A phenylalanine sits in the middle of this site, on an open sheet, with an arginine two places before it and a tyrosine right after it. Most of what follows concerns how a binder covers that greasy, aromatic patch while also satisfying the charged residues around it. The target is a bacterial protein of the polyketide cyclase / dehydrase and lipid transport family, possibly one domain of a longer chain. The binder is a nanobody. The structures and rankings described here are computed, not measured: they are plausible, but no experiment has checked them.

Target sequence: MPHVPTGAPAGFVEYVYRKTFTVPFPSGQVWAWLNNPATFTEGQVWPFRVEFVGGGFEPGVLNVHHGPFMLFAGVIGEVREGEYRDLRYFYGSYALSPRFARPTRLQFWTRSVPEGTEVSLRVDSLVRRRFRGLWDAGQDLFWCRFPRWMASALGEG

Starting nanobody: QVQLQESGGGLVQPGGSLRLSCAASGRGFILAPISWFRQAPGKEREFVATADWIDGGTFYADSVQGRFTVSRDNAKNTVYLQMNSLKPEDTAVYYCAIFVYEGLFGSNVYWGQGTQVTVSS

The two are predicted to dock like this:
Amino acid sequence: MPHVPTGAPAGFVEYVYRKTFTVPFPSGQVWAWLNNPATFTEGQVWPFRVEFVGGGFEPGVLNVHHGPFMLFAGVIGEVREGEYRDLRYFYGSYALSPRFARPTRLQFWTRSVPEGTEVSLRVDSLVRRRFRGLWDAGQDLFWCRFPRWMASALGEG
Amino acid sequence: QVQLQESGGGLVQPGGSLRLSCAASGRGFILAPISWFRQAPGKEREFVATADWIDGGTFYADSVQGRFTVSRDNAKNTVYLQMNSLKPEDTAVYYCAIFVYEGLFGSNVYWGQGTQVTVSS
């Protein structure tokens, strides 16, 4: 796993985005969907896509996240089957990202609950202080459709 | 349009050391990190180490932590991988890569040609 340096560069602050939601599907199906590379290569909303180098979601595998004005590269860290997946970014580049914001980590948790499966995610970022509000709004906008996307994909079967 | 050239590979005994170099030329690499990967025979390419030019941060795979050191000389546009305490399992072709954003849909990963490292008794 990559070792991430401690502390924020001058002018940056640490930022955390969290989201938790429940989908009415068994945890095994939710986990399988979340850990299927095809979900993020074929099922992703254009123009977003993930490039996998050397596998899928196994520890140590390079995942490169592509999107509008973005390129993030990270290595899958700890994976606890059916429960948890860690991705540590060692590189983030928006056209503005090195100067304003860069994600450093993406984590997912799943667990079985009476209503189906509870899914939690966390995005760690380094962000310039004055752009924190804009970055937060961007994270909300990006992730707000994720629960619906997951539920729709799993409902179609 | 970034070109990467690795050098410094060779044959070394277990416990030995080697220093790899990755020289970058072309446009677009000034802000982008240069990373090291390796591919052993019959295995997929795996991450080794990276040097982030912005904050001077370094990142290492667990398998090399404490034995390998990555450094960058911006004046020479060169990244180095100092490999100490080498083991037979470090035998691989070592590649450097640069991750470059070139526009709306023009993000690219550029790879060097690779340099062979063989650790053998």
């Amino acid at each position: 796993m990559p070792h991430v340096p401690t502390g924020a560069p001058a002018g940056f602050v640490e930022y955390v985005y969290r989201k938790t939601f429940t989908v009415p599907f068994p945890s095994g199906q939710v986990w399988a969907w979340l850990n299927n590379p095809a979900t993020f290569t074929e099922g992703q909303v254009w123009p977003f896509r993930v490039e996998f180098v050397g596998g899928g979601f196994e520890p140590g595998v390079l995942n490169v996240h592509h999107g509008p004005f973005m390129l993030f590269a990270g290595v899958i860290g700890e994976v606890r089957e059916g429960e948890y997946r860690d991705l540590r970014y060692f590189y983030g580049s928006y056209a503005l990202s090195p100067r304003f914001a860069r994600p450093t980590r993406l984590q997912f948790w799943t667990r079985s609950v009476p209503e189906g499966t509870e899914v939690s995610l966390r995005v760690d970022s380094l962000v310039r202080r004055r752009f924190r509000g804009l970055w937060d709004a961007g994270q909300d906008l990006f992730w707000c459709r994720f629960p619906r996307w997951m539920a729709s994909a799993l409902g179609e079967g | 349009q970034v070109q990467l050239q690795e050098s410094g590979g060779g044959l070394v005994q277990p416990g030995g050391s080697l220093r790899l170099s990755c020289a970058a030329s072309g446009r677009g690499f000034i802000l982008a990190p240069i990373s090291w990967f390796r591919q052993a025979p019959g295995k997929e390419r795996e991450f080794v180490a990276t040097a982030d030019w912005i904050d001077g941060g370094t990142f290492y795979a667990d398998s090399v932590q404490g034995r390998f050191t990555v450094s960058r000389d911006n004046a020479k546009n060169t990244v180095y991988l100092q490999m100490n305490s080498l083991k037979p399992e470090d035998t691989a072709v070592y590649y450097c890569a640069i991750f470059v954003y070139e526009g709306l849909f023009g993000s690219n990963v550029y790879w060097g040609q690779g340099t062979q490292v063989t650790v053998s008794s």

Residues are numbered sequentially along each chain, so nanobody positions do not follow an antibody numbering scheme. The central phenylalanine is target Phe90. Around it lie Leu62, Val64, Leu71, Ala73 and Tyr91. The target's N-terminal residues, Met1 to Pro5, run along one side, Trp46 and Pro47 form a loop on another, and Arg99 and Arg102 add positive charge. In the starting design, binder residues Phe47, Thr50, Phe59 and Phe99 all touch Phe90, while Asp52 and Asp55 form salt bridges with Arg102.

The first design carries Gly57 to Val in CDR2 and Phe99 to Ile in CDR3. Gly57 has no steady contact with the target, but Phe99 packs against Leu62, Val64, Ala73 and Phe90. The design ranks lower than the parent, and the model cannot place it reliably, so there are no new contacts to read. Losing the aromatic ring at 99 may contribute, though Gly57 to Val changes alongside it.

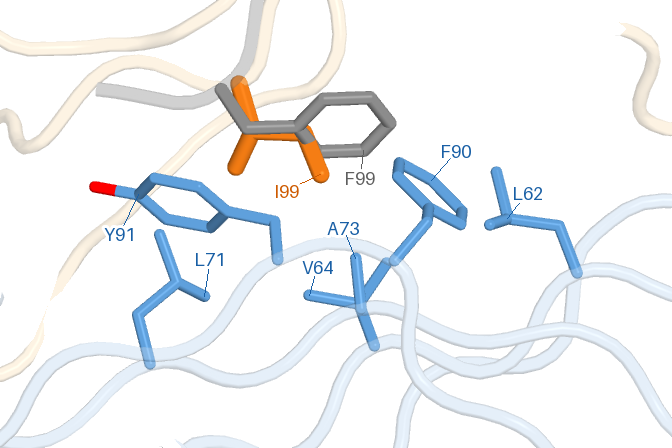
Phe99 to Ile, with target residues Leu62, Val64, Leu71, Ala73, Phe90 and Tyr91; the old side chain is gray, the new one orange and the target blue. The close-ups each come from a single predicted structure, whose polar contacts are dashed; only those that persist from model to model count as bonds in the text.

The next design pairs Ile30 to Arg in CDR1 with Phe59 to Val in CDR2. Ile30 touches nothing steadily, whereas Phe59 lies across His3, Val4, Pro5 and Phe90. This design ranks higher and becomes the parent. Arg30 still finds no steady partner, and Val59 keeps only Pro2. Nearby, however, the backbones of Tyr60 and Asp62 now hydrogen-bond with those of His3 and Met1, and Asp62 also hydrogen-bonds to His3. Perhaps the smaller side chain lets the two chains come together here, but the mutations are not separated.

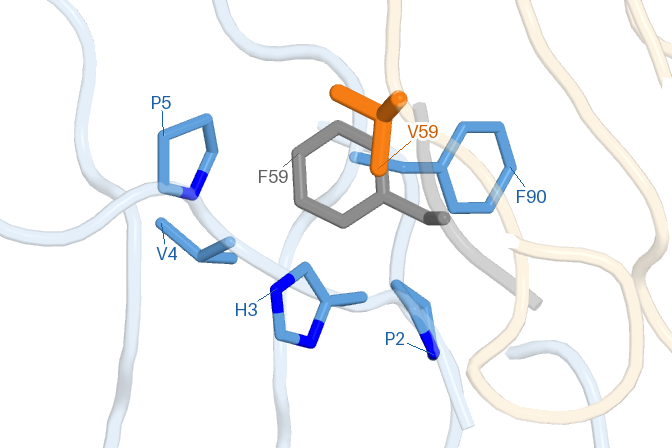
Phe59 to Val, beside target residues Pro2, His3, Val4, Pro5 and Phe90.

Now Asp52 to Ser in CDR2 joins Phe105 to Glu in CDR3. In the parent, the backbone of Asp52 hydrogen-bonds to Arg102, and Phe105 packs against Trp46 and Pro47. The double mutant ranks lower, so the parent stays. Neither Ser52 nor Glu105 makes a steady contact. A charged glutamate is probably a poor replacement for a phenylalanine facing tryptophan and proline, though the change at 52 may share the blame.

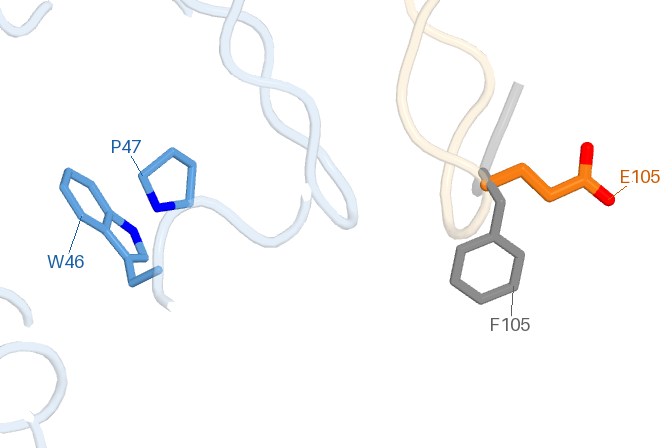
Phe105 to Glu, beside target residues Trp46 and Pro47.

Pro33 to Phe in CDR1 comes with Val109 to Asn near the end of CDR3. Pro33 rests on Tyr91, and Val109 on Val64. The design ranks lower and is set aside. Phe33 reaches Leu71, Ala73, Phe90 and Tyr91, and Asn109 hydrogen-bonds to Glu51, yet the whole nanobody shifts on the target. Phe99 loses Ala73 and Phe37 loses Phe90. One reading is that the bulky Phe33 competes with neighbors for the same greasy surface.

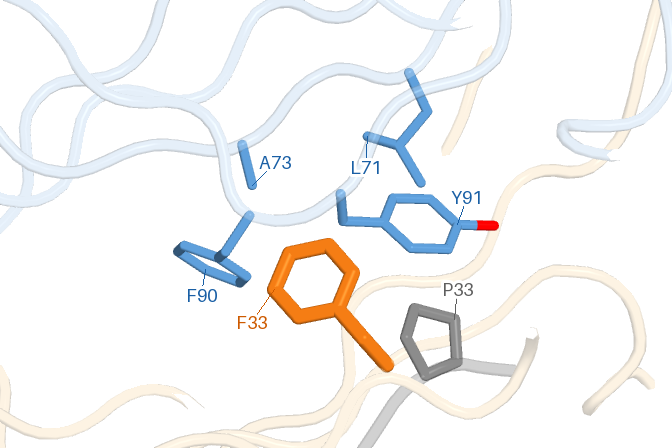
Pro33 to Phe, beside target residues Leu71, Ala73, Phe90 and Tyr91.

Position 33 changes again, this time Pro33 to Ala, together with Tyr101 to Arg in CDR3. Pro33 touches Tyr91; Tyr101 packs on Phe69 and Ala95 and hydrogen-bonds to the backbone of Phe69. This design ranks higher and is the new parent. Ala33 keeps the Tyr91 contact. Arg101 hydrogen-bonds to the backbone of Gly67 and Met70 and packs on Phe69 and Met70. The extra polar contacts may help, but the benefit cannot be assigned to either mutation.

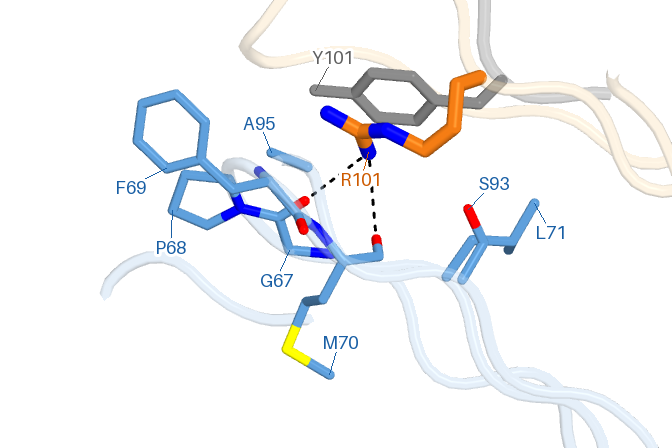
Tyr101 to Arg, with target residues Gly67, Pro68, Phe69, Met70, Leu71, Ser93 and Ala95.

Trp53 to Tyr in CDR2 is combined with Phe99 to Pro. In this parent Trp53 packs against Val4, Pro5, Phe90, Thr104 and Leu126, and its backbone hydrogen-bonds to Arg102. Phe99 covers Val64, Leu71, Ala73, Phe90 and Tyr91. The design ranks far lower. Tyr53 holds nothing steadily, Pro99 keeps only Ala73, and the binding pose moves. Proline has no aromatic ring and is much smaller, which likely leaves the patch around Phe90 poorly covered, but the lost Trp53 contacts could matter as well.

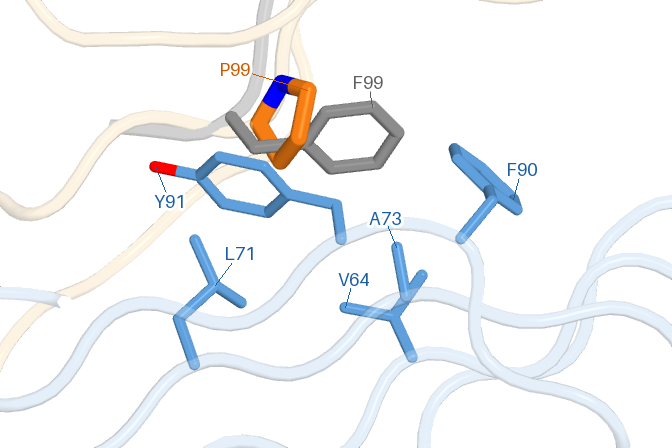
Phe99 to Pro, beside target residues Val64, Leu71, Ala73, Phe90 and Tyr91.

Ala33 to Phe and Phe99 to Val come next, which amounts to adding a ring at one position and removing one at another. Ala33 touches Tyr91, while Phe99 spans the same five residues as before. The result ranks far lower than the parent. Phe33 does cover Leu62, Ala73, Phe90 and Tyr91, but Val99 is left with Leu71 alone, and the pose shifts. It seems a ring at 33 does not stand in for the one at 99.

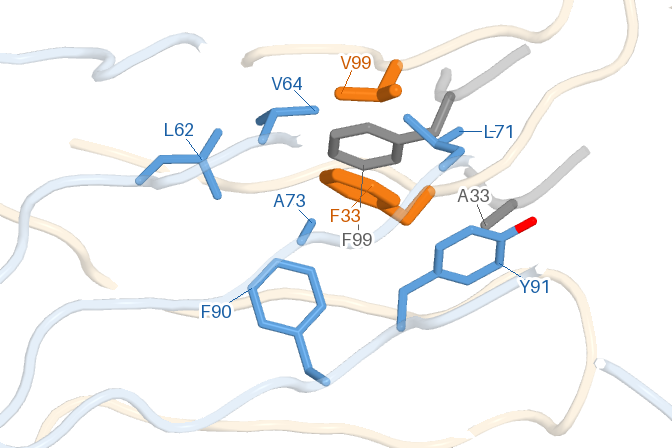
Phe99 to Val and Ala33 to Phe, with target residues Leu62, Val64, Leu71, Ala73, Phe90 and Tyr91.

The following design has Val59 to Tyr in CDR2 and Val109 to Arg in CDR3. Val59 packs on Pro2, and Val109 on Val64. It ranks far lower, so the parent holds. Tyr59 packs on Val4 and Pro5, and Arg109 forms a salt bridge with Glu51 and lies against Val53. Elsewhere Ile54 gives up Leu126 and Phe99 gives up Tyr91. Those losses look modest beside the gains, and the contacts do not explain so large a drop.

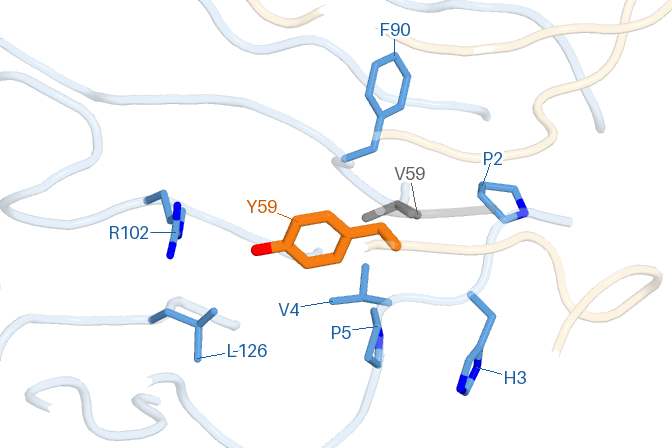
Val59 to Tyr, with target residues Pro2, His3, Val4, Pro5, Phe90, Arg102 and Leu126.

Asp55 to Glu, in CDR2, is tried with Phe99 to Val. Asp55 forms salt bridges with Arg99 and Arg128, and Phe99 has its usual five partners. This one also ranks far lower. Glu55 keeps Arg128, loses Arg99 and packs on Phe12; Val99 again holds only Leu71. Since the negative charge survives at 55, the shrunken side chain at 99 is the likelier problem, though the pair is not tested apart.

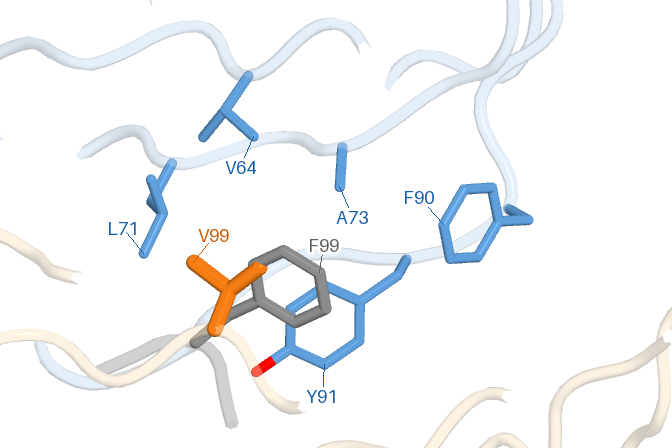
Phe99 to Val, beside target residues Val64, Leu71, Ala73, Phe90 and Tyr91.

Here Ser35 to Met in CDR1 accompanies Phe99 to Trp. Ser35 only grazes Phe90, and Phe99 is still the broad aromatic contact. The design ranks far lower. Met35 now packs on Phe90, and Trp99 touches Leu62, Val64, Leu71, Ala73 and Tyr91, but Trp99 has no contact with Phe90 and Phe37 loses its own. The longer Met35 may be crowding them out.

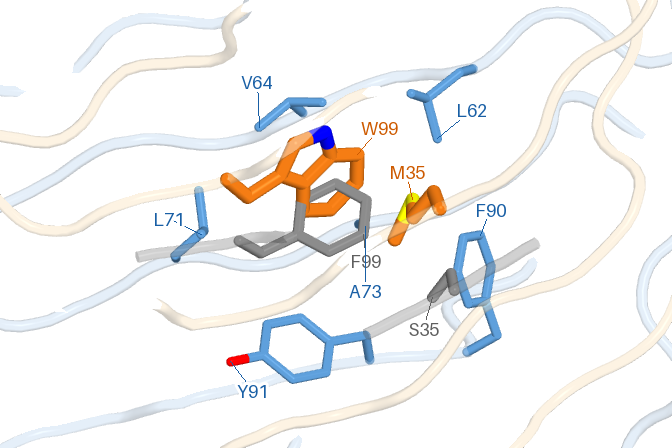
Phe99 to Trp and Ser35 to Met, with target residues Leu62, Val64, Leu71, Ala73, Phe90 and Tyr91.

Phe99 to Met is paired with Asn108 to Gln, also in CDR3. Asn108 makes only a fleeting contact with His66. The design ranks lower, and the parent is kept. Met99 retains Leu71, Ala73, Phe90 and Tyr91 but drops Val64, and Gln108 still only brushes His66. Arg101 also loses its hydrogen bond to the backbone of Met70. Methionine is greasy but not aromatic, a plausible though unproven reason for the drop.

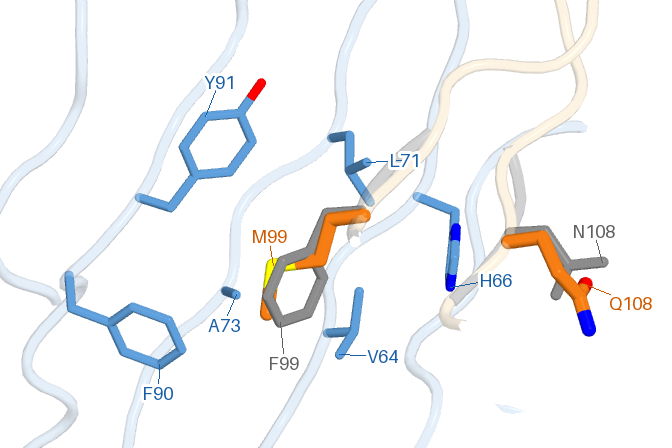
Phe99 to Met and Asn108 to Gln, with target residues Val64, His66, Leu71, Ala73, Phe90 and Tyr91.

Phe99 to Trp returns, now beside Ala32 to Val in CDR1. Ala32 has no steady contact in the parent. This design ranks higher and takes over as the parent. Val32 packs on Tyr91, while Trp99 holds Val64, Leu71, Ala73 and Phe90. Asp55 also gains a salt bridge with Arg102, and the backbone of Ser107 hydrogen-bonds to Arg49. Val32 probably makes up for the Tyr91 contact that residue 99 gives up. As the same tryptophan ranked far lower beside Met35, its partner evidently matters.

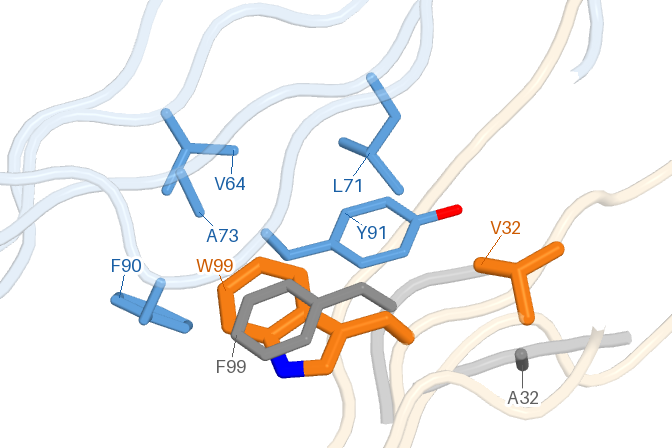
Phe99 to Trp and Ala32 to Val, with target residues Val64, Leu71, Ala73, Phe90 and Tyr91.

Asp52 to Glu in CDR2 is joined by Leu104 to Ile in CDR3. Asp52 packs on Tyr91, and Leu104 scarcely meets Phe69. The design ranks level with the parent, which therefore stays. Glu52 touches Tyr91 and Pro98, and Ile104 touches nothing steadily. Asp55 exchanges its salt bridge with Arg102 for a hydrogen bond to the backbone of Arg99. Gains and losses may simply cancel.

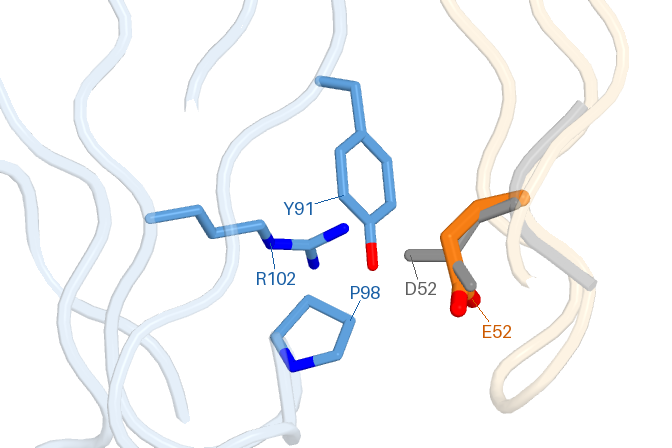
Asp52 to Glu, beside target residues Tyr91, Pro98 and Arg102.

Trp53 to Met is made together with Arg101 to Tyr, which restores the starting residue at 101. In the current parent Trp53 has no steady contact, and Arg101 hydrogen-bonds to the backbone of Gly67 and Met70. The design ranks higher and becomes the parent. Met53 also lacks a steady contact, Tyr101 packs on Met70, and Phe105 loses Pro47 and Pro68. On contacts alone, this gain is unexplained.

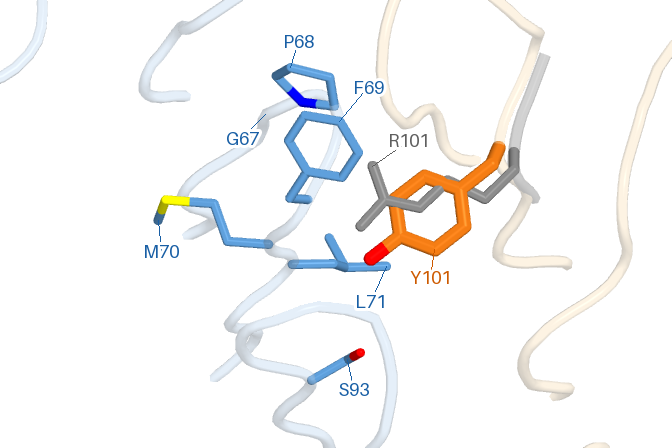
Arg101 to Tyr, with target residues Gly67, Pro68, Phe69, Met70, Leu71 and Ser93.

Tyr101 to Trp and Leu104 to Gly both fall in CDR3. Tyr101 packs on Met70, and Leu104 lightly touches Trp46 and Pro47. The design ranks far lower. Trp101 spreads over Phe69, Met70, Leu71 and Ala95, but the backbone of Ser107 loses its hydrogen bond to His66. Glycine is more flexible than leucine, so a looser loop is one possible cause; the added contacts certainly do not predict the drop.

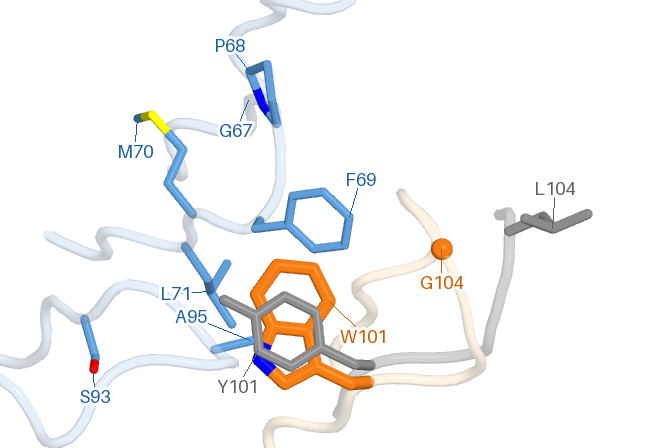
Tyr101 to Trp and Leu104 to Gly, with target residues Gly67, Pro68, Phe69, Met70, Leu71, Ser93 and Ala95.

The best design is therefore the one that brought in Met53 and Tyr101. It ranks far higher than the starting nanobody and differs from it at positions 30, 32, 33, 53, 59 and 99.

Final nanobody: QVQLQESGGGLVQPGGSLRLSCAASGRGFRLVAISWFRQAPGKEREFVATADMIDGGTVYADSVQGRFTVSRDNAKNTVYLQMNSLKPEDTAVYYCAIWVYEGLFGSNVYWGQGTQVTVSS

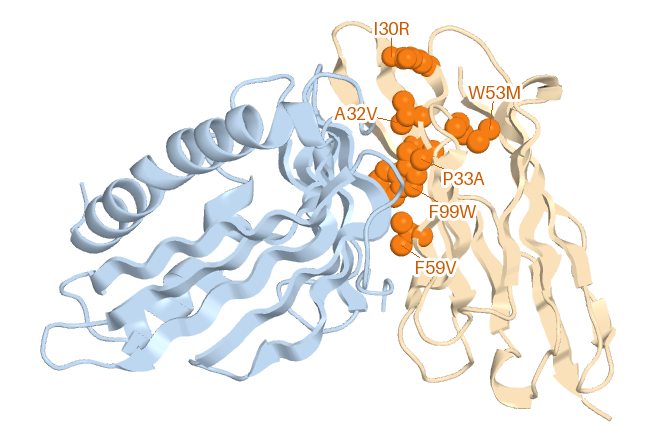
The whole final complex, with the target in pale blue, the binder in pale orange and the side chains that differ from the start as orange spheres.

What the predictions favor, above all, is a large aromatic side chain at binder position 99, set against Val64, Leu71, Ala73 and Phe90. Isoleucine, valine, proline and methionine all appear there only in designs that rank lower, though never alone. Tryptophan is favored beside Val32 but not beside Met35, so room around the ring seems to count. Tyr91 appears to want small, greasy neighbors: Val32 and Ala33 serve in the final design, while phenylalanine at 33 goes with a lower rank both times.

Along the target's N-terminus, a modest Val59 beside the backbone pairing of Tyr60 and Asp62 is favored over phenylalanine or tyrosine, with the caveat that other mutations came along. Asp62 also forms a salt bridge with Arg88 in the final model. The arginines call for negative charge, which Asp55 supplies to Arg102; at 52, glutamate ranks level with aspartate, while serine appears in a lower-ranked design. Phe105 suits Trp46, and a charge there looks unwise. Val109 is best left greasy, since asparagine and arginine both appear in lower-ranked designs despite gaining polar contacts with Glu51.

Position 101 is less settled. Arginine and tyrosine each arrive in a design that ranks higher, while tryptophan comes with a large drop that Gly104 may have caused. The broader caution is that extra contacts at one residue do not guarantee a better predicted binder, particularly when they disturb the aromatic packing or the pose around it.